# Minibinder design against a RimI-like acetylase

The target was a ribosomal protein S18 acetylase RimI-like enzyme from Pseudomonadota, and the binder was a 66-residue minibinder.

Target sequence: MAMNHLPIQHSTYRIRRVAQLAPVAAFLQAARQAMFGDRVDTSTPQADLRDFASVYASPGGCMLAAWQGDRIIGSIAYRAYDGRFAHLALPRAHTVEVVRLYIDPAWRRQGLAGELFAQLRQQALQQGVERLYLHTHPFLPGAEAFWQRQGFVNLHQDADPLWQTLHMQQLLQTGSAPTHPVAA

Starting binder: MSFQEALEAYLERVFRDRGDEEKYRKYLREAREAGAAGDLESLIRLALFVAEEYGDPRDFSPHAIF

Structure prediction before any mutation:
Amino acid sequence: MAMNHLPIQHSTYRIRRVAQLAPVAAFLQAARQAMFGDRVDTSTPQADLRDFASVYASPGGCMLAAWQGDRIIGSIAYRAYDGRFAHLALPRAHTVEVVRLYIDPAWRRQGLAGELFAQLRQQALQQGVERLYLHTHPFLPGAEAFWQRQGFVNLHQDADPLWQTLHMQQLLQTGSAPTHPVAA
Amino acid sequence: MSFQEALEAYLERVFRDRGDEEKYRKYLREAREAGAAGDLESLIRLALFVAEEYGDPRDFSPHAIF
């Protein structure tokens, strides 16, 4: 066997920015249905999806989807942090909240979530984001460990006996921001 | 306090305290059925659904990772 330094082929998917709701709406709805089952009324989109252009397709927002051919197999997004967790005293300026991570069950545990986040982080850097914020919960298996592996650190864990919300952040270095590439 | 007990208290805050006794009884019954079955996953799904549909965004913004 010849010594091999060819790139390892990890997938047949591509990650792309999502400019409009329509191509991803069914995937996001299916993710919500998988989470909540029969309870979900899927006839009315959630508020952030109704306002997709202003939330995800404008400065301060981003959504990425992974595509295998014409089929979406994963998503991740960020949106402008609205400051709603006053007890954290996080600045709203240059802070985005990571949301809407969902991986098609057949693609889980194959590195897709990490790759989606790595590309989302690059988008945030290019837009001058200084802080990534998210929250998760101890009752979501593997979530805290996953985000720690992505470079998030714990900020605070709420005392609420139901949610026990674990707030996490990642500071992005502004002094090492990449130079802008030459425009095409 | 168990997850089920915490959830039942949450349902009271979201529905009964706001005068929606009908939804309170509906979701309390579902929580108790899931709890009696030992079905923690269904309890978690109910909590997430109620938070997203009826809850205060300052409590939780559920975009669970699977």
């Amino acid at each position: 066997m010849a010594m091999n330094h060819l790139p390892i082929q990890h997938s047949t998917y591509r990650i792309r920015r999502v400019a409009q709701l329509a191509p991803v709406a069914a995937f996001l709805q299916a993710a919500r249905q998988a989470m909540f089952g029969d309870r979900v009324d899927t006839s009315t989109p959630q508020a952030d999806l109704r306002d997709f252009a202003s939330v995800y397709a404008s400065p301060g927002g981003c959504m990425l989807a992974a595509w295998q051919g014409d089929r979406i197999i994963g998503s991740i997004a960020y949106r402008a942090y609205d400051g709603r967790f006053a007890h954290l005293a996080l600045p709203r300026a240059h802070t985005v909240e990571v949301v809407r991570l969902y991986i098609d069950p057949a693609w889980r545990r194959q590195g897709l979530a990490g790759e989606l986040f790595a590309q989302l982080r690059q988008q945030a850097l290019q837009q001058g984001v200084e802080r990534l914020y998210l929250h998760t919960h101890p009752f979501l298996p593997g979530a805290e460990a996953f985000w720690q592996r992505q470079g998030f650190v714990n900020l605070h864990q709420d005392a609420d006996p139901l949610w026990q919300t674990l707030h996490m952040q990642q500071l992005l270095q502004t002094g090492s921001a990449p130079t802008h590439p030459v425009a095409a | 306090m168990s997850f089920q007990e915490a959830l039942e208290a949450y349902l009271e805050r979201v529905f009964r305290d706001r005068g929606d006794e009908e939804k309170y009884r509906k979701y309390l019954r579902e929580a108790r059925e899931a709890g009696a079955a030992g079905d923690l996953e269904s309890l978690i799904r109910l909590a997430l659904f109620v938070a997203e549909e009826y809850g205060d965004p300052r409590d939780f913004s559920p975009h669970a990772i699977f």

The site mixed hydrophobic and charged surfaces. In the starting model, binder helix 1 lay against the target loop from D160 to W163 and reached F139. Helix 3 ran past target R32, M35, F36 and R39, and the C-terminal loop continued toward target R84, H135, V99 and R108.

All structures and outcomes here were computed, and none was measured in an experiment. Each round added substitutions to the parent, meaning the best design up to that point. Substitutions always refer to binder positions.

## Round 1: L7R

The L7R variant was built from the starting design and was predicted to be the weaker binder. In helix 1, L7 had only grazed target L162, whereas R7 packed against it and hydrogen-bonded to its backbone. However, binder M1 lost target P161, F3 lost L162, and R13 lost its salt bridge to D160. The local gain seems to have cost contacts along the helix.

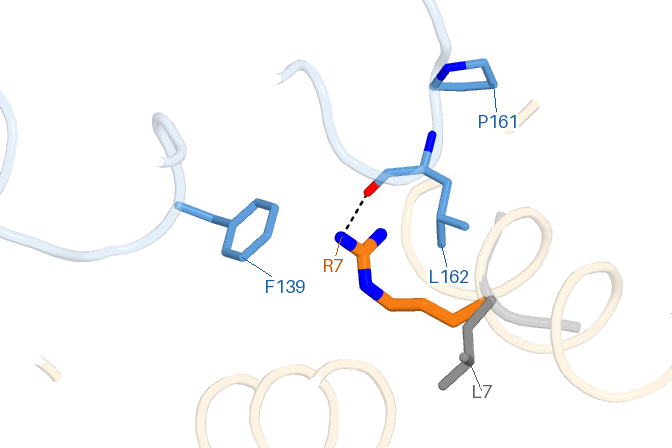
L7R near target F139, P161 and L162, with the old side chain in gray, the new one in orange and target residues in blue. Each close-up shows one of several predicted models, with close polar atoms joined by dashes; some don't hold up in repeat predictions, and the text doesn't count them.

## Round 2: H63N

Incorporating H63N boosted predicted affinity. In the C-terminal loop, H63 had rested against target V99. N63 kept that contact and added a hydrogen bond to the backbone of V98, although binder R45 stopped packing on target M35. Asparagine's compact amide can both donate and accept hydrogen bonds, which probably suited the edge of this target strand. The variant became the parent.

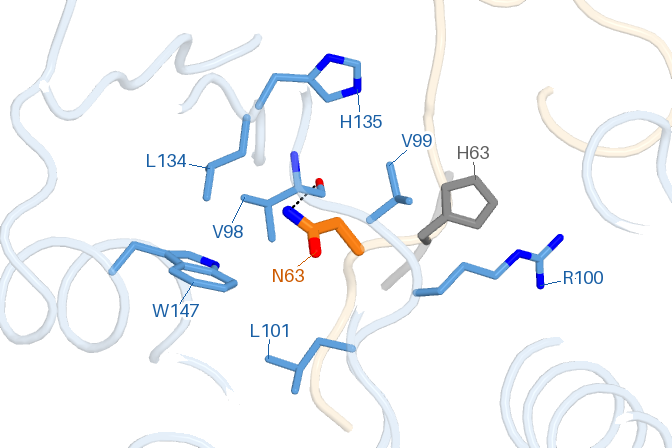
H63N beside target V98, V99, R100 and L101.

## Round 3: I44T/R45Q

With I44T/R45Q in helix 3, the design was likely a poorer binder than the parent, by prediction. T44 still met target F139, but threonine offers an aromatic ring less hydrophobic surface than isoleucine does. R45 had hydrogen-bonded to the backbone of target A34 and M35, while the shorter, neutral Q45 reached only A34. Either change could have been responsible.

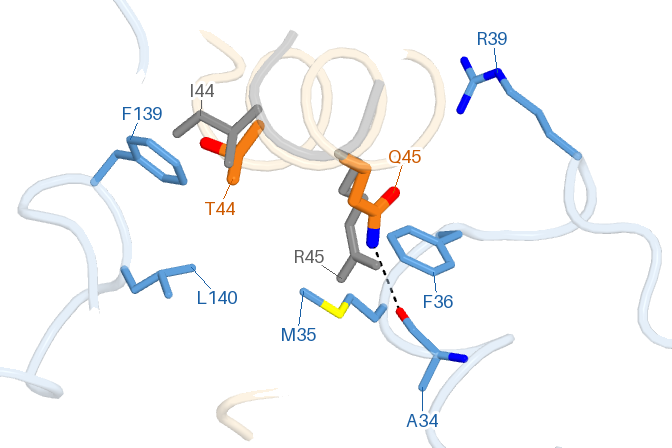
I44T/R45Q near target A34, M35 and F139.

## Round 4: R58Y

The R58Y variant was expected to bind the target more weakly than the parent. In the C-terminal loop, R58 had lain against target R84 and F85, and Y58 retained only R84. Arginine's long, flexible chain and positive charge may have suited the F85 ring better than a rigid tyrosine did.

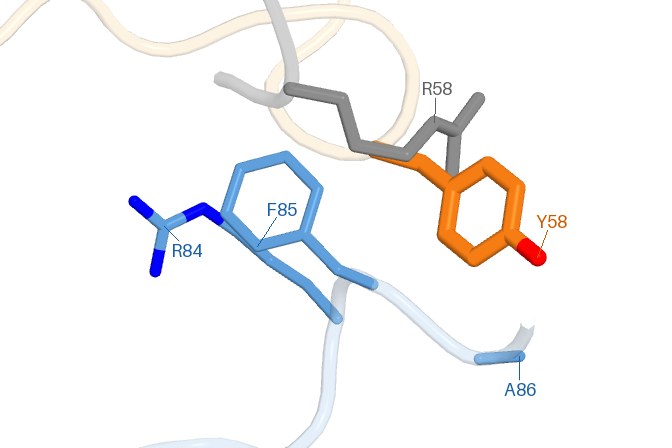
R58Y beside target R84, F85 and A86.

## Round 5: L46F/F60Y

Against the parent, L46F/F60Y was modelled as the weaker binder. F46 in helix 3 packed against target R39, just as leucine had. In the loop, F60 had contacted target M35 and H137, while Y60 met F36 instead and formed a backbone hydrogen bond with H135. Binder L48 also lost target F139. The rearranged packing may have been less favorable, but neither substitution could be singled out.

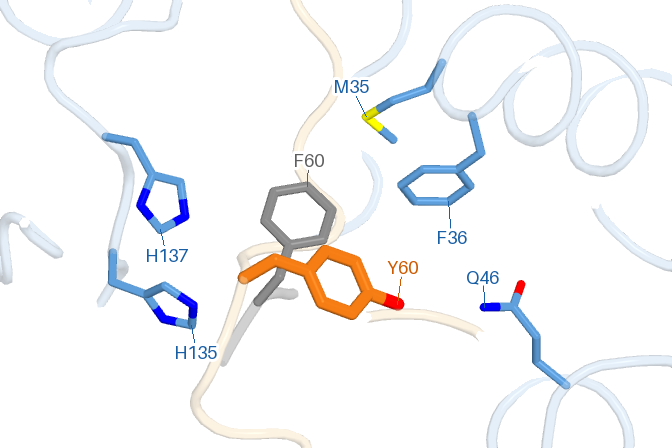
F60Y among target M35, F36, H135 and H137.

## Round 6: F3T

Introducing F3T sharply reduced predicted affinity. Near the start of helix 1, F3 had packed against both target F139 and L162. The small, polar T3 lost F139 and only brushed L162. This single substitution suggests that a large hydrophobic side chain was needed to span the two.

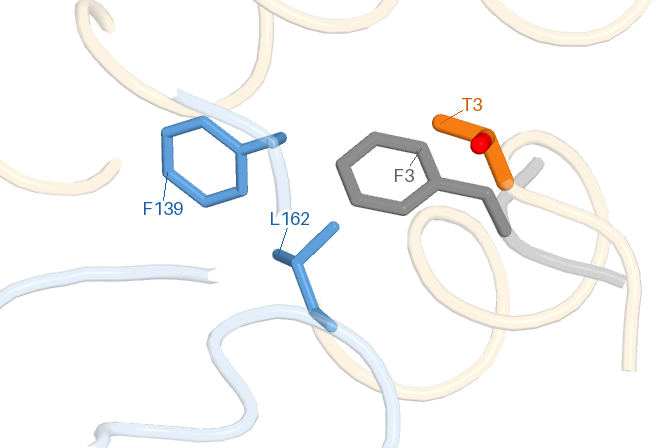
F3T beside target F139 and L162.

## Round 7: L7F/R13H

L7F/R13H in helix 1 gave what was computed to be a poorer binder than the parent. F7 packed against target L162 more fully than leucine had, while H13 gave up arginine's marginal contact with target D160. Elsewhere, binder K26 came close to the like-charged target R39, and R58 lost R84. Those changes, or the removal of a positive charge near D160, may have outweighed the added packing.

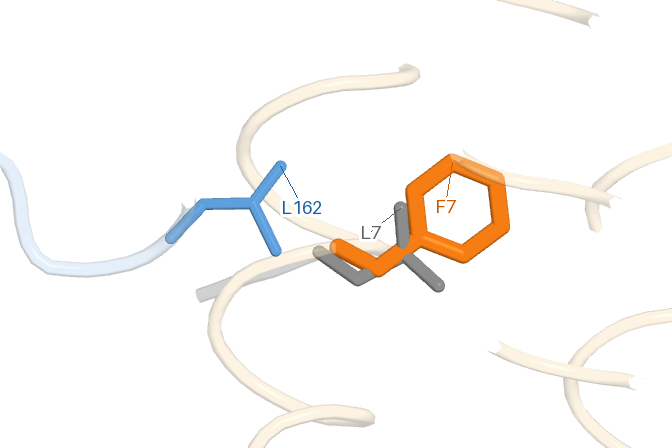
L7F beside target L162.

## Round 8: F60K/I65F

The F60K/I65F variant was expected to bind more tightly than the parent. Both positions were in the C-terminal loop. I65 had only skimmed target L101, Y102 and R108, but F65 settled against L101, A143, F146 and W147, a hydrophobic cluster well suited to an aromatic ring. K60 gave up phenylalanine's packing on target M35 and H137 and took over the backbone hydrogen bond to H135 from binder S61.

Binder L7 also gained packing on target L162, while L48 lost F139. Filling the cluster is a plausible source of the improvement, though the substitutions were not tested separately. This variant, still carrying H63N, became the parent.

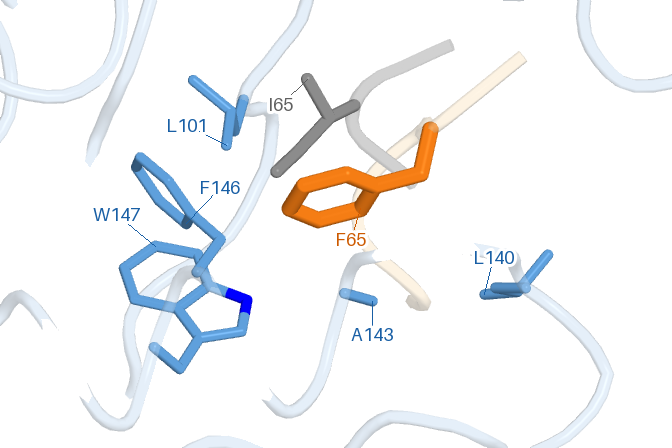
I65F among target L101, A143, F146 and W147.

## Round 9: A6I/L7M

The A6I/L7M variant was predicted to be a much weaker binder than its parent. In helix 1, I6 contacted target P161 and L162 as alanine had, but M7 lost leucine's packing on L162 and found no stable partner. The branched isoleucine may have crowded a close approach, or the flexible methionine may have seated poorly.

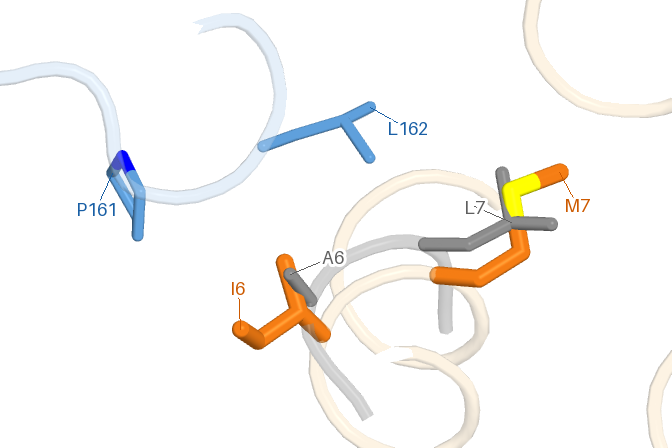
A6I/L7M against target P161 and L162.

## Round 10: F49L/R58Y

Incorporating F49L/R58Y lowered predicted affinity. L49 in helix 3 kept phenylalanine's contacts with target F36 and R39. Where R58 had packed against target R84 and F85, Y58 met F85, H135 and T165, hydrogen-bonded to D158, and made backbone hydrogen bonds with R84 and H135.

However, the binder shifted on the target. Its L7 lost target L162, L46 lost R39, and E53 lost its salt bridge to R32. A well-connected tyrosine apparently did not compensate for the disruption elsewhere.

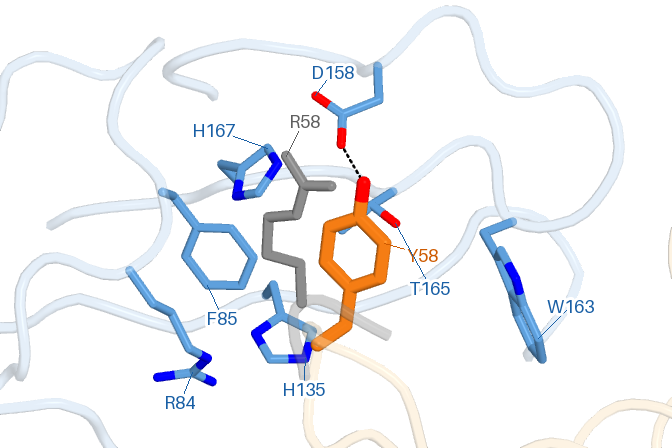
R58Y among target R84, F85, H135, D158 and T165.

## Round 11: D59P/A64V

With D59P/A64V in the C-terminal loop, the model indicated a poorer binder than the parent. D59 had packed against target W163, whereas P59 made only glancing contacts, including with R84 and H135. A64 had touched target M35 and Y102 and shared a backbone-to-backbone hydrogen bond with L101, which V64 merely grazed. Binder R58 and K60 lost contacts too. Proline restricts the backbone and valine adds bulk close to it, so either could have distorted the loop.

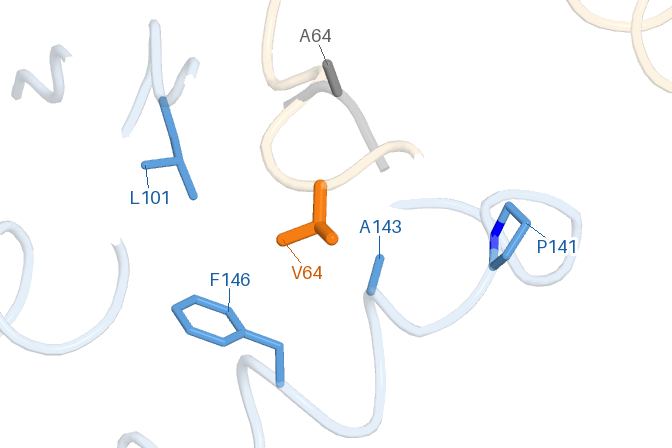
A64V near target L101, P141, A143 and F146, with the old binder laid onto the new pose.

## Round 12: Y10W/L46Y

Y10W/L46Y was expected to bind more weakly than the parent. W10 in helix 1 retained tyrosine's contacts with target L162 and W163, and Y46 in helix 3 retained leucine's with R39. The larger side chains found no new partners. Binder F49 gained target V40 while R58 lost R84, an exchange that does not clearly explain the result.

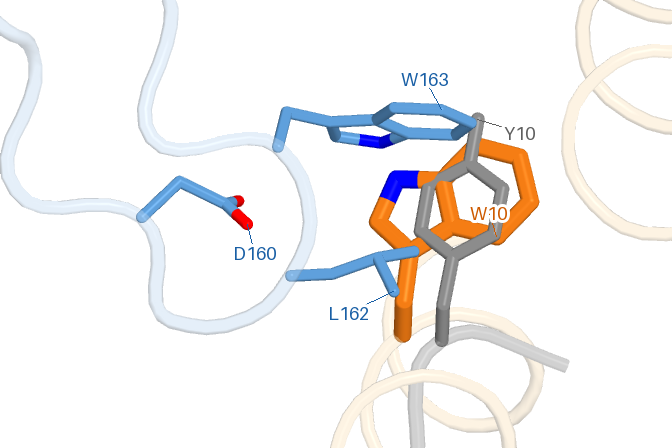
Y10W near target D160, L162 and W163.

## Round 13: R58D

The R58D variant was the weaker binder in the prediction. An acid might seem a natural partner for target R84, but D58 hardly reached either R84 or F85. Along the same loop, binder D59 lost target W163, and K60 and N63 lost their hydrogen bonds to H135 and V98, respectively. Aspartate was probably too short to replace arginine's packing, which may have loosened the loop.

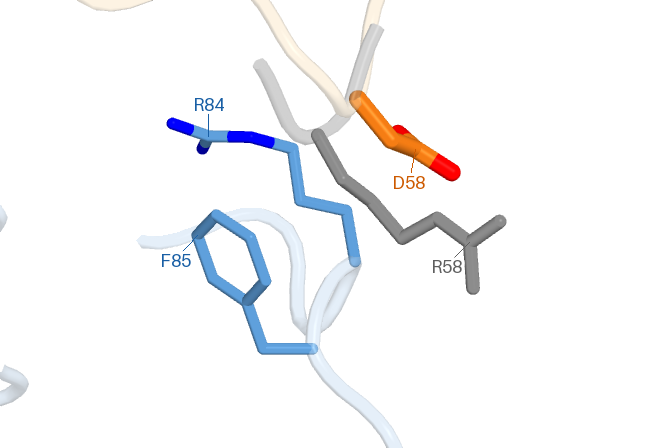
R58D beside target R84 and F85.

## Round 14: Y10W

Incorporating Y10W alone reduced predicted affinity. Tryptophan again matched tyrosine's contacts with target L162 and W163, but binder R13, one helical turn away, lost its salt bridge to D160. The larger ring may have fitted less well against this loop. Y10W could therefore have accounted for the decline in round 12 without L46Y.

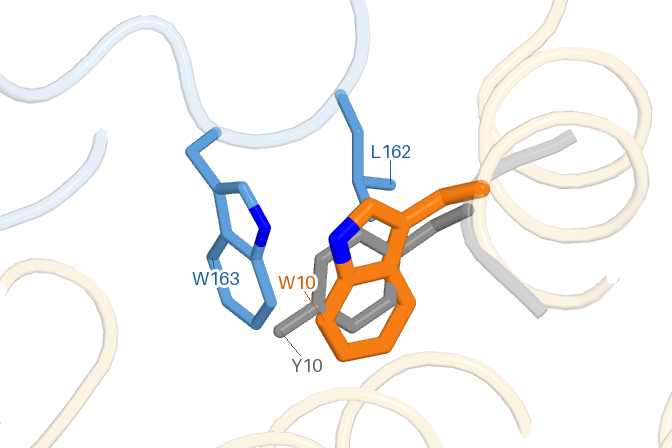
Y10W against target L162 and W163.

## Round 15: R58K

With R58K, predicted binding was about on par with the parent. K58 kept target F85 but lost R84, while binder L48, F65 and F66 picked up target F139, M35 and A143, respectively. Unlike tyrosine and aspartate, lysine preserves arginine's flexible chain and positive charge, which may explain why it was tolerated. The parent was retained.

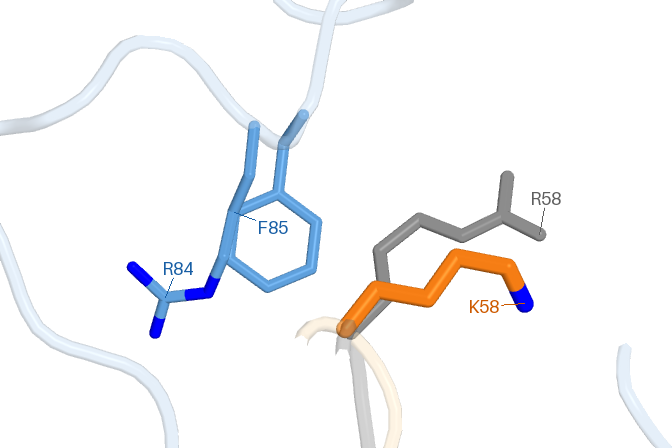
R58K beside target R84 and F85.

## Round 16: R45K/A47Q

The R45K/A47Q variant was expected to bind far more weakly than the parent. In helix 3, K45 traded arginine's hydrogen bond to the target A34 backbone for packing on M35. A47 had touched only target W163, whereas Q47 also reached F139 and L162 and hydrogen-bonded to the L162 backbone.

Meanwhile, binder A6, L7 and R13 lost target P161, L162 and D160, respectively. Glutamine may have wedged helix 1 away from that loop, although the lost hydrogen bond at position 45 could also have contributed.

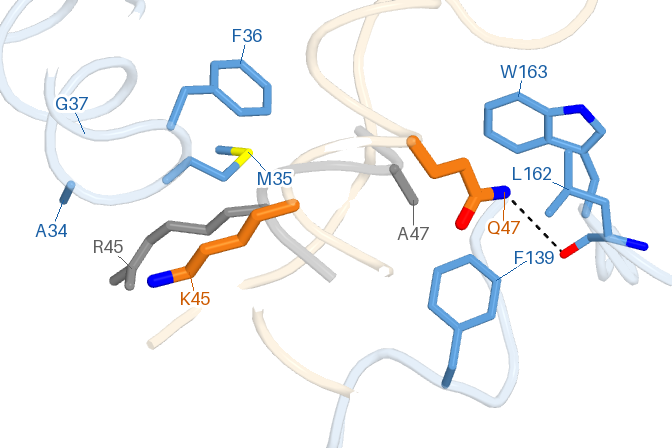
R45K/A47Q near target A34, M35, F139, L162 and W163.

## Round 17: E52W/E53D

E52W/E53D was computed to be much the weaker binder. In helix 3, W52 preserved glutamate's packing on target F36 and its hydrogen bond to Q46, and D53 preserved the salt bridge to R32. Farther away, binder R13 lost target D160, R58 lost R84, and F65 lost L101. Added bulk or a shorter acid may have strained the fit, but the local contacts do not explain so large a drop.

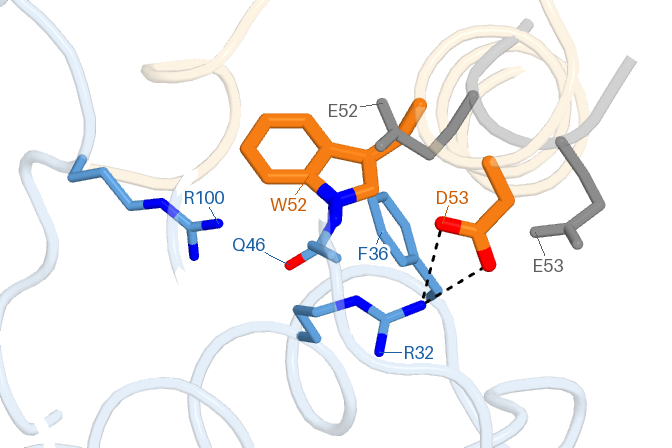
E52W/E53D near target R32, F36, Q46 and R100.

## Round 18: E52P

Incorporating E52P greatly reduced predicted affinity. P52 lost glutamate's contacts with target F36 and Q46 and met W163 instead as the binder changed position. Binder A6 lost target P161, E53 lost R32, and R58 lost F85. Proline lacks a backbone amide hydrogen and may have distorted helix 3, besides removing the polar side chain.

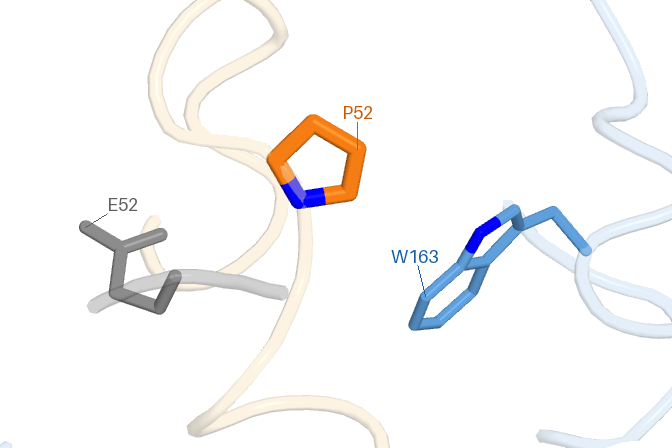
E52P near target W163, with the old binder laid onto the new pose.

## The final design

The best design came from round 8 and carried F60K/H63N/I65F. It was predicted to bind far better than the starting design, and its interface was modelled with confidence.

Final binder: MSFQEALEAYLERVFRDRGDEEKYRKYLREAREAGAAGDLESLIRLALFVAEEYGDPRDKSPNAFF

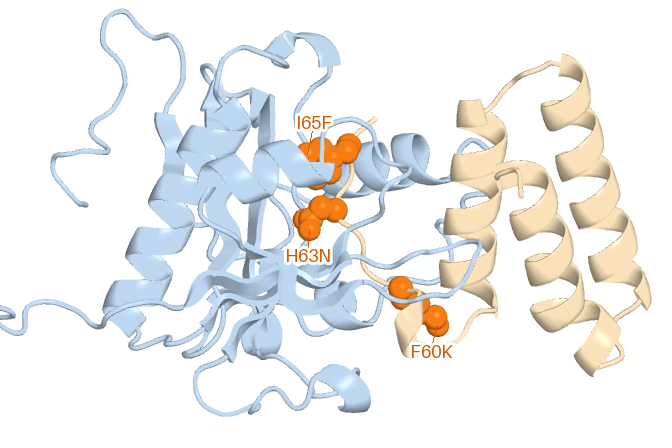
The final complex, with the target in pale blue, the binder in pale orange and the side chains that differ from the start as orange spheres.

## What the target wants from a binder

In the C-terminal loop, the predictions favored asparagine at binder position 63, hydrogen-bonding to the target backbone at V98, R100 and L101. They also favored phenylalanine at 65, against target L101, A143, F146 and W147, though only as tested with K60. Position 58 did best with arginine or lysine against target F85. D59 and A64 were better kept than replaced together by proline and valine.

In helix 1, they favored a large hydrophobic residue at position 3, spanning target F139 and L162. Binder A6, L7 and Y10 fitted the target's P161 to W163 loop, with R13 paired to D160. In helix 3, the preferred arrangement kept binder I44 on target F139, R45 at the A34 backbone, a small A47 on W163, and glutamates at 52 and 53 facing Q46 and R32. Much of the helix 3 evidence came from paired substitutions, so those individual preferences are less certain.

The predictions argued against threonine at 3, arginine at 7, tryptophan at 10, proline at 52, and tyrosine or aspartate at 58. More generally, they disfavored larger side chains that added local contacts while costing established ones elsewhere.